# Antibody Fv design against a putative quinol monooxygenase

The target was a putative quinol monooxygenase from Undibacterium arcticum, or possibly one domain of it. The site was an almost entirely helical surface, where small alanines lay among polar and charged side chains.

Target sequence: MNKFVLLVEFQVKPDDLTQFMDLVNANAHASVADEPGCLQFDVMQTLDDPCKVVLYEVYASENAFKEHMAMPHTQSFLAAGKPLVSGQKGLPMSRKAAPPIKHG

Starting Fv: VH: EVKLVESGGGLVQPGGSLTLSCATSGFIFSYRDMYWVRQTPEKRLEWVAYINAGGNLKYYSDAVKGRFTISRDNAKNTLFLQMSRLKSEDTAVYYCARDKGARLAYWGQGTSVTVSS VL: DVVMTQTPLSLPVSLGDQASISCRSSQSLEGSPGGIYVHWYLQKPGQSPKLLIYKVSNLASGVPDRFSGSGSGTDFTLKISRVEAEDLGVYFCSQSLQFYSVTFGGGTKLEIK

Predicted structure:
């Protein structure tokens, strides 16, 4: 069964970067900890533009993503984060292959 | 283990001020939204205030709006409730609480506030 | 503005009895893809409230299976199949439709006859 994947890109206002990173890191942590259906939530910055923040989100199903959108930590992040960004786009995807992750 | 410890309660006259603290440990405080809830002498539980993880989003019940200020110091893992213009109706045990997936799964032991002449 | 109405206010029981506590909301709490955010707390004498049941019917960690929760729409119920001494205290239902607030019922005191 394919997982529901969302790739989200934010363009963060430079003066607000620290605040945005605190908010998105809190949301990422709460999502993985509190949602059985949130399987992975990576927060990344591009190397050549630290104000470009990219999220890689993996959900067990599209319904699990809808549950995520209803969560207080998600709604809190959306309300507090929106004024800190100048642009946002999302790309929903179906994950077709995921080889096992190696651990040390 | 998650630990929440309230302090700063006491006896205060009507119109007075008091600041409550909640010391936290056992989780990354800066990642969690926080709540104040109070229990009246009649044993009713009432939501008082909310602050998001970043401290830039705050909400208050109508009963305390304009008189209470919620704040946090993420470097010191501490939540605060600054109370002013206190009324007898504010007499309660005050709890700090942490959300887990749309429920208040973690509560402190409470600190007592008595507003009395 | 959601009101949670809890009945009865006091529930005297003998040990081993079945107990049932009702909670009614002033508006439907359905509609979220995340489910229904109705929760139950137990406050034992001298203690802070402790989460017992979340999202209508899910037992919190360590809660024995003699507790159950059910309901939909505006009507929610907590049941104890066989009351034990450790179950005595005040039960509160709650709802958290808005992410920043919580509304509690007035409480039900479970006590020995």
């Amino acid at each position: 069964m394919n997982k529901f994947v969302l790739l989200v890109e934010f363009q963060v206002k430079p003066d607000d970067l620290t605040q945005f990173m605190d908010l998105v890191n809190a949301n990422a942590h709460a999502s993985v900890a509190d949602e059985p259906g949130c399987l992975q939530f990576d927060v990344m910055q591009t190397l050549d533009d630290p104000c470009k923040v990219v999220l890689y989100e993996v959900y067990a199903s599209e319904n699990a993503f809808k549950e995520h959108m209803a969560m207080p930590h998600t709604q809190s992040f959306l309300a507090a984060g929106k004024p800190l960004v100048s642009g946002q786009k999302g790309l929903p995807m179906s994950r077709k292959a995921a080889p096992p992750i190696k651990h040390g | 283990e998650v630990k929440l410890v309230e302090s700063g309660g006491g006896l205060v006259q009507p119109g007075g001020s008091l600041t409550l603290s909640c010391a936290t440990s056992g989780f990354i405080f800066s990642y969690r939204d926080m709540y104040w809830v109070r229990q009246t002498p009649e044993k009713r539980l009432e939501w008082v205030a909310y602050i998001n993880a970043g401290g830039n989003l705050k909400y208050y019940s109508d009963a305390v709006k304009g008189r209470f200020t919620i704040s946090r110091d993420n470097a010191k893992n501490t939540l605060f409730l600054q109370m002013s213009r206190l009324k007898s109706e504010d007499t309660a045990v005050y709890y700090c609480a942490r959300d887990k997936g749309a429920r208040l799964a973690y509560w402190g032991q409470g600190t007592s506030v008595t507003v009395s002449s | 503005d959601v009101v949670m109405t809890q009945t009865p206010l006091s529930l005297p029981v003998s040990l081993g009895d079945q107990a049932s506590i009702s909670c009614r909301s002033s508006q439907s709490l359905e509609g979220s893809p995340g489910g229904i955010y109705v929760h139950w707390y137990l406050q034992k004498p001298g203690q802070s409230p402790k989460l017992l049941i979340y999202k209508v019917s899910n037992l919190a960690s360590g809660v024995p299976d003699r507790f159950s929760g059910s309901g939909s729409g505006t009507d929610f119920t907590l049941k104890i199949s066989r009351v034990e001494a450790e179950d005595l205290g005040v039960y509160f239902c709650s709802q958290s439709l808005q992410f920043y607030s919580v509304t509690f019922g007035g409480g039900t005191k479970l006590e020995i006859k």

All structures and binding outcomes here were predicted from a computer model of the interface, and none was measured. Numbering is sequential along each chain, with binder residues marked VH or VL; unmarked residues belong to the target. Each variant was built on and compared with the baseline, the best design up to that point.

## 1. VH L57I

With VH L57I, in CDR-H2, computed binding went down sharply. The leucine had rested against A80, whereas the isoleucine variant could not be placed reliably on the target. The two side chains are equally large and similarly hydrophobic, so isoleucine's branching next to the backbone may have spoiled the fit.

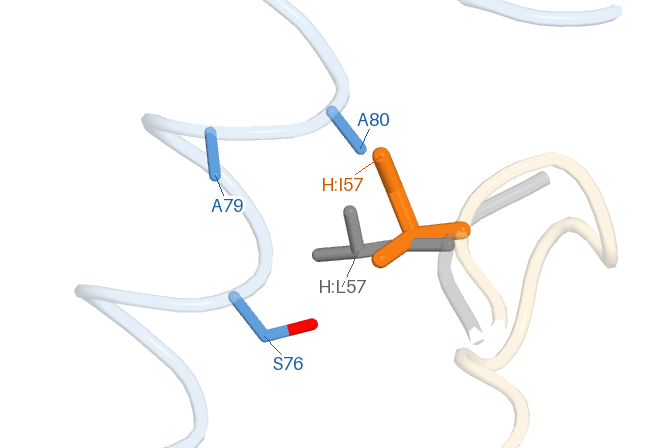
VH L57I is shown near target S76, A79 and A80, with the old side chain gray, the new one orange and target residues blue. Throughout, dashed lines are the polar contacts of just the one model drawn; the text goes by what most predictions agree on, which may be fewer bonds.

## 2. VH N52Y

VH N52Y scored far below the baseline. This CDR-H2 asparagine had only grazed L23, S76 and A80, and with tyrosine the model found no dependable binding arrangement. Light contact did not necessarily mean spare room: a large ring may have crowded the target or the loop itself.

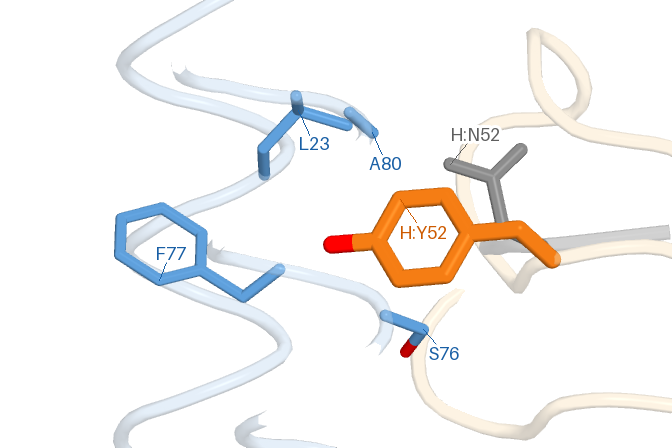
VH N52Y is shown with target L23, S76, F77 and A80.

## 3. VH L57Y

The modelled interface deteriorated badly with VH L57Y. Leucine's contact with A80 gave way to an uncertain placement of the Fv. Since both an isomer and a larger aromatic residue had fared poorly, this position appeared to depend on leucine's particular shape.

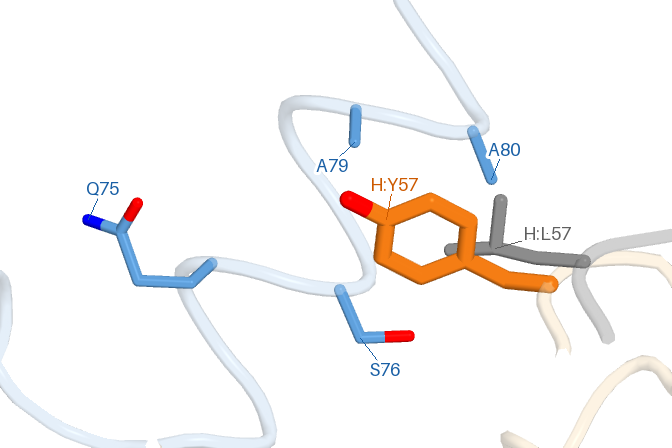
VH L57Y appears beside target Q75, S76, A79 and A80.

## 4. VL G34L

VL G34L made the modelled interaction much weaker. The CDR-L1 glycine had brushed E67 and A70, but the leucine variant had no well-defined position on the target. Glycine permits close approaches and unusual backbone angles, and a bulky side chain could have interfered with either.

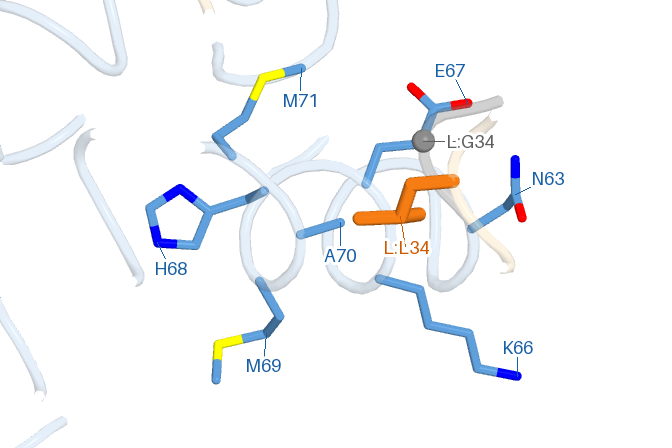
VL G34L is laid onto the earlier design's pose, near target K66, E67, A70 and M71.

## 5. VL E30D

Computed binding went down with VL E30D. The glutamate, in CDR-L1, had made no consistent contact with the target, yet shortening it while keeping its charge left the modelled complex uncertain. The contacts did not explain this result.

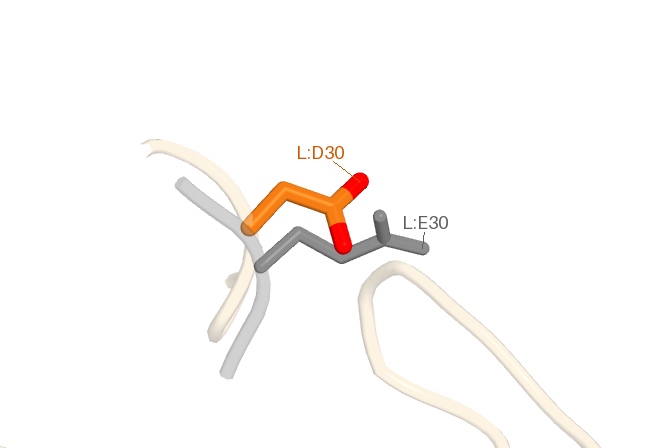
VL E30D is shown with no target residue close enough to be drawn.

## 6. VL F99M

The VL F99M variant scored below the baseline. The CDR-L3 phenylalanine had lain against P72, Q75 and S76, and with methionine no reliable arrangement emerged. Methionine is hydrophobic but flexible, and probably could not stand in for a flat, rigid ring on this helix.

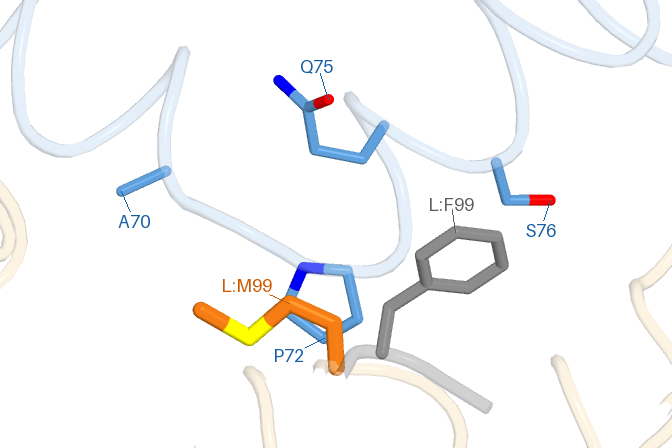
VL F99M is seen alongside target A70, P72, Q75 and S76.

## 7. VL Y37F

With VL Y37F, the modelled interface improved. The CDR-L1 tyrosine had just skimmed A70 and M71, while phenylalanine settled against both. Removing the hydroxyl plausibly let the ring approach these nonpolar residues without burying a polar group. Elsewhere, VH D99 now lay close to the like-charged D34. The edit was carried forward into a new baseline.

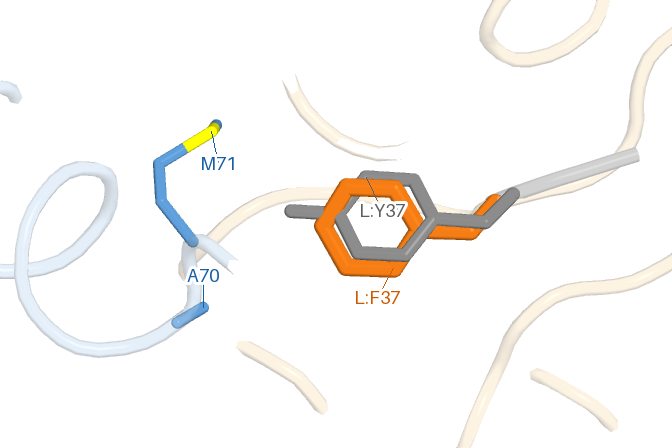
VL Y37F is shown next to target A70 and M71.

## 8. VL V102T

VL V102T left computed binding essentially unchanged. Neither valine nor the similarly shaped but more polar threonine kept up a contact with the target from this CDR-L3 position, which was consistent with the neutral result. The baseline retained valine.

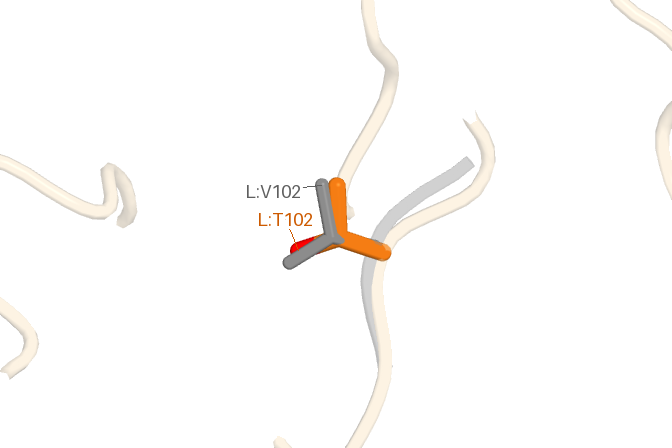
VL V102T appears alone, with no target residue near enough to be drawn.

## 9. VL F99S

The modelled interaction became far weaker with VL F99S. Serine kept none of the ring's contacts with P72, Q75 and S76. The losses also reached the other chain, where VH R32 stopped resting on A30 and VH D33 lost its hydrogen bond to S76. New contacts, from VH L57 to A79 and from VL Y100 to S76, did not compensate. The pattern suggested that the phenylalanine helped set the position of the whole Fv.

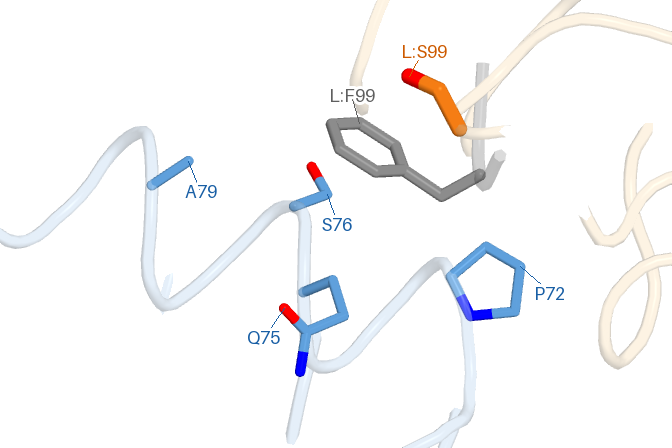
VL F99S is shown with target P72, Q75, S76 and A79.

## 10. VL P33F

VL P33F scored about level with the baseline. In CDR-L1, proline had leaned on K66, and phenylalanine lay against M69 and A70 instead. VH N56 also closed onto Q19, and VL F99 reached A79. These additions may simply have offset the loss of proline's contact and rigidity, and the edit was not kept.

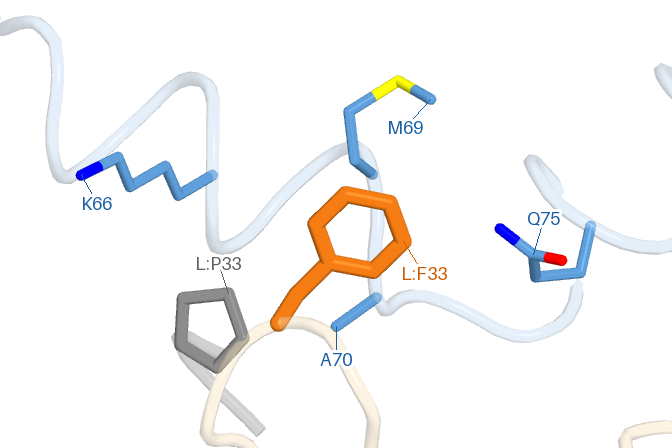
VL P33F is drawn among target K66, M69, A70 and Q75.

## 11. VH N56S

Computed binding held roughly steady with VH N56S. In the baseline, this CDR-H2 asparagine made only glancing contact with Q19, L23 and A80, and serine did the same. Either small polar residue seemed adequate at this edge of the site, and asparagine stayed.

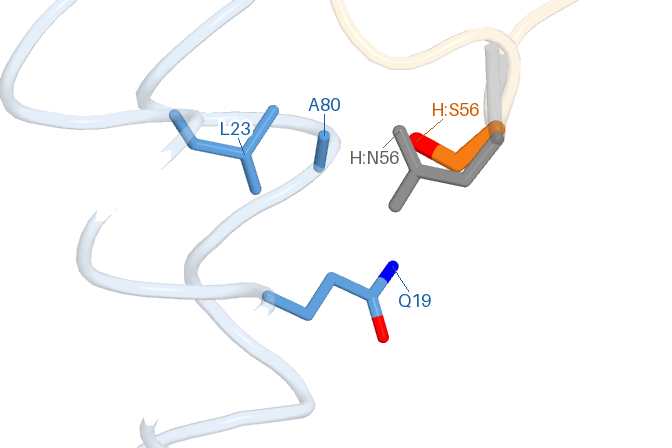
VH N56S is shown near target Q19, L23 and A80.

## 12. VH K100Y

The modelled interface deteriorated with VH K100Y. In the baseline, this CDR-H3 lysine formed a salt bridge with D34. Tyrosine still lay against D34 but offered no positive charge, which suggested that pairing with the carboxylate mattered more than covering it.

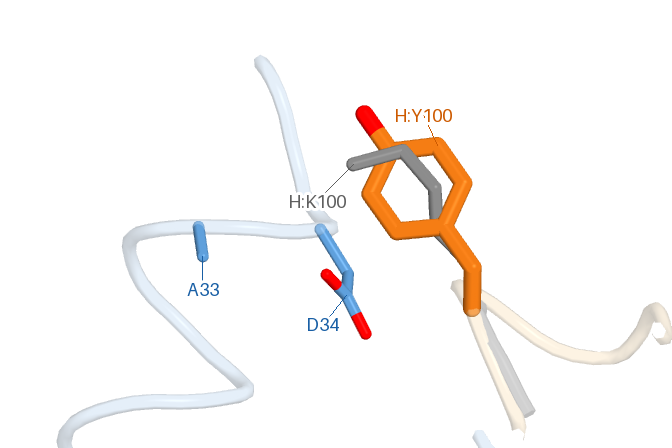
VH K100Y appears beside target A33 and D34.

## 13. VH Y50N

VH Y50N weakened the modelled interaction. The CDR-H2 tyrosine had hydrogen-bonded to S76, whereas asparagine made no lasting contact with the target. Asparagine can also form hydrogen bonds, but was probably too short to do so here. An added contact between VH L57 and A79 did not recover the loss.

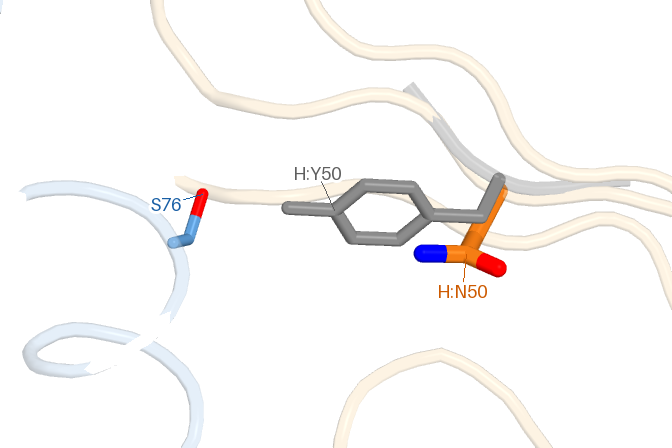
VH Y50N is shown with target S76.

## 14. VL F99W

VL F99W scored below the baseline. Tryptophan preserved the contacts with P72, Q75 and S76 and extended to A79, so the contacts alone did not account for the decline. Taken with methionine and serine, the result suggested that phenylalanine's size and shape suited the position, with the larger ring perhaps fitting less comfortably.

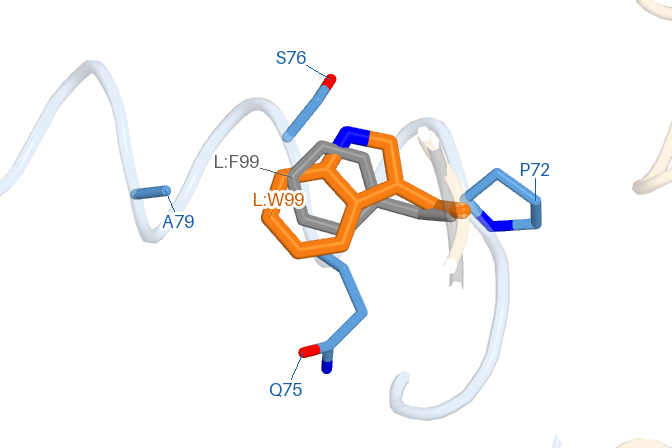
VL F99W is seen against target P72, Q75, S76 and A79.

## 15. VH Y31L

Computed binding went down steeply with VH Y31L. The CDR-H1 tyrosine had spread across N25, A26 and H29, and with leucine the model could not settle on a placement. A broad aromatic face probably covered this partly polar stretch of helix better than a branched aliphatic side chain could.

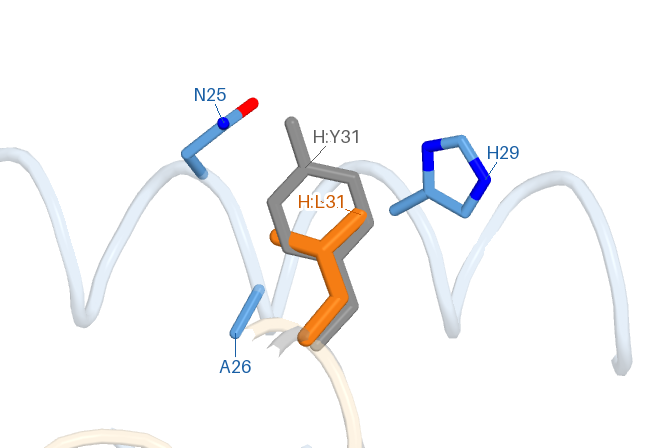
VH Y31L is shown alongside target N25, A26 and H29.

## 16. VH R32K

With VH R32K, the modelled interaction was much weaker. The CDR-H1 arginine had rested on A30 and formed a salt bridge with D34, while the lysine variant gave no trustworthy arrangement. Positive charge alone seemed insufficient. Arginine's longer reach and flat guanidinium group may have let it serve both contacts at once.

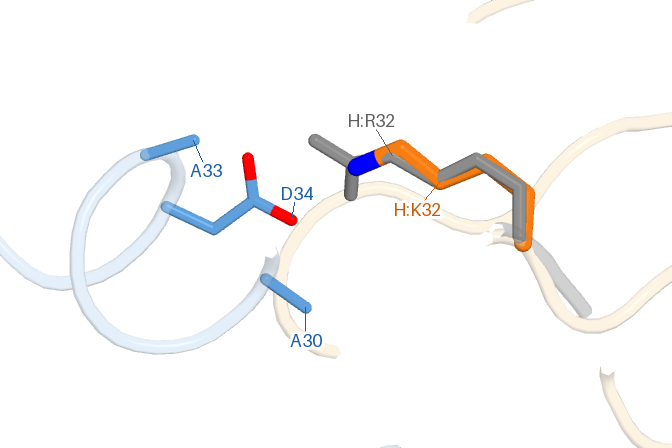
VH R32K is drawn with target A30, A33 and D34.

## 17. VH D33V

VH D33V scored well below the baseline, by a large margin. The CDR-H1 aspartate had hydrogen-bonded to S76, and with valine the position of the Fv became uncertain. Valine's side chain cannot accept a hydrogen bond, so it probably deprived the serine hydroxyl of a partner, and its branching may also have disturbed the loop.

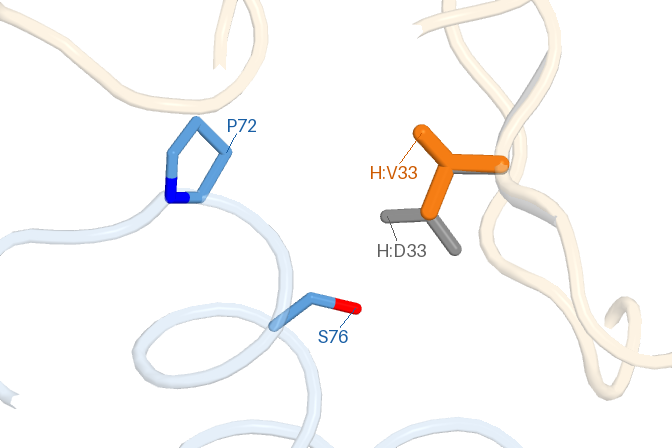
VH D33V is laid onto the earlier design's pose, near target P72 and S76.

## 18. VH D99N

The modelled interface improved greatly with VH D99N. This CDR-H3 aspartate had held its negative charge close to that of D34. Asparagine, neutral and nearly the same shape, made only light contact with D34 and P72, while the neighbouring VH K100 now also lay snugly against D34. The gain most likely came from relieving charge repulsion, which may have helped the lysine settle. The edit was carried forward.

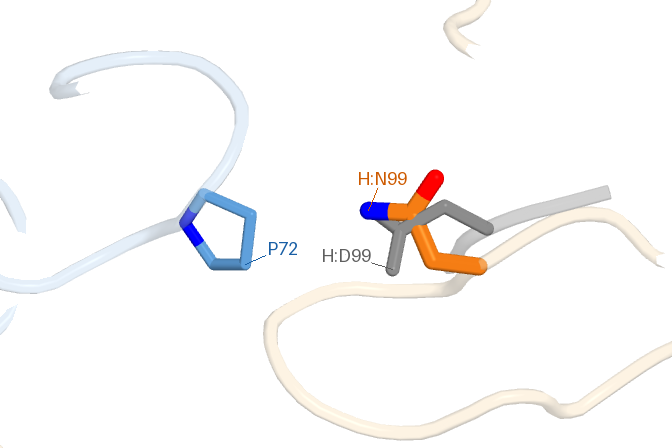
VH D99N is shown near target P72.

## The resulting design

The best design overall combined VL Y37F with VH D99N. It scored far above the starting Fv, and its interface was predicted with confidence.

Final Fv: VH: EVKLVESGGGLVQPGGSLTLSCATSGFIFSYRDMYWVRQTPEKRLEWVAYINAGGNLKYYSDAVKGRFTISRDNAKNTLFLQMSRLKSEDTAVYYCARNKGARLAYWGQGTSVTVSS VL: DVVMTQTPLSLPVSLGDQASISCRSSQSLEGSPGGIFVHWYLQKPGQSPKLLIYKVSNLASGVPDRFSGSGSGTDFTLKISRVEAEDLGVYFCSQSLQFYSVTFGGGTKLEIK

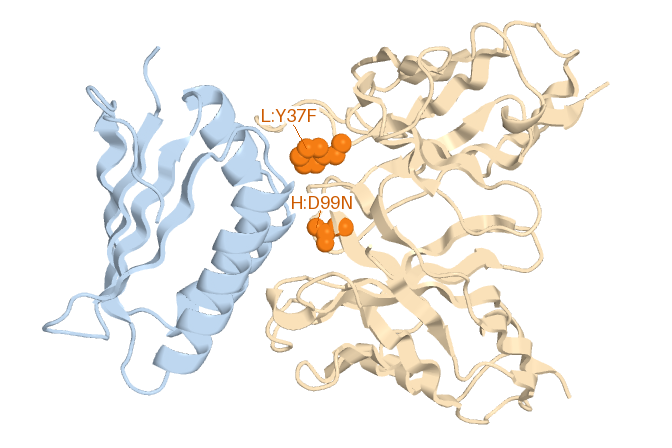
The whole final complex is shown with the target pale blue, the binder pale orange and the side chains that differ from the start as orange spheres.

## What the predictions favor at this site

Around target D34, the predictions favored positive and neutral partners. In the final model, VH R32 and VH K100 formed salt bridges with it, and the VH G101 backbone supplied a hydrogen bond. VH K100 also hydrogen-bonded to the backbone of A33. Arginine was preferred to lysine at VH 32, lysine to tyrosine at VH 100, and neutral asparagine to aspartate at VH 99.

The helical surfaces favored closely matched shapes: tyrosine at VH 31 over N25, A26 and H29; leucine at VH 57 on A80; phenylalanine at VL 37 on A70 and M71; and phenylalanine at VL 99 over P72, Q75 and S76. Target S76 also called for polar partners able to reach it, supplied by VH D33 and VH Y50. VH A102 rested on P72, though no variant tested its contribution.

The edits tried at VL 33, VL 102 and VH 56 were tolerated without predicted gain. The predictions argued against bulky residues at VH 52 and VL 34, an acidic side chain beside D34, and a hydroxyl on the VL 37 ring. They also cautioned against treating conservative edits as safe, since VH L57I, VH R32K and even VL E30D, which had no consistent target contact to lose, all lowered computed binding.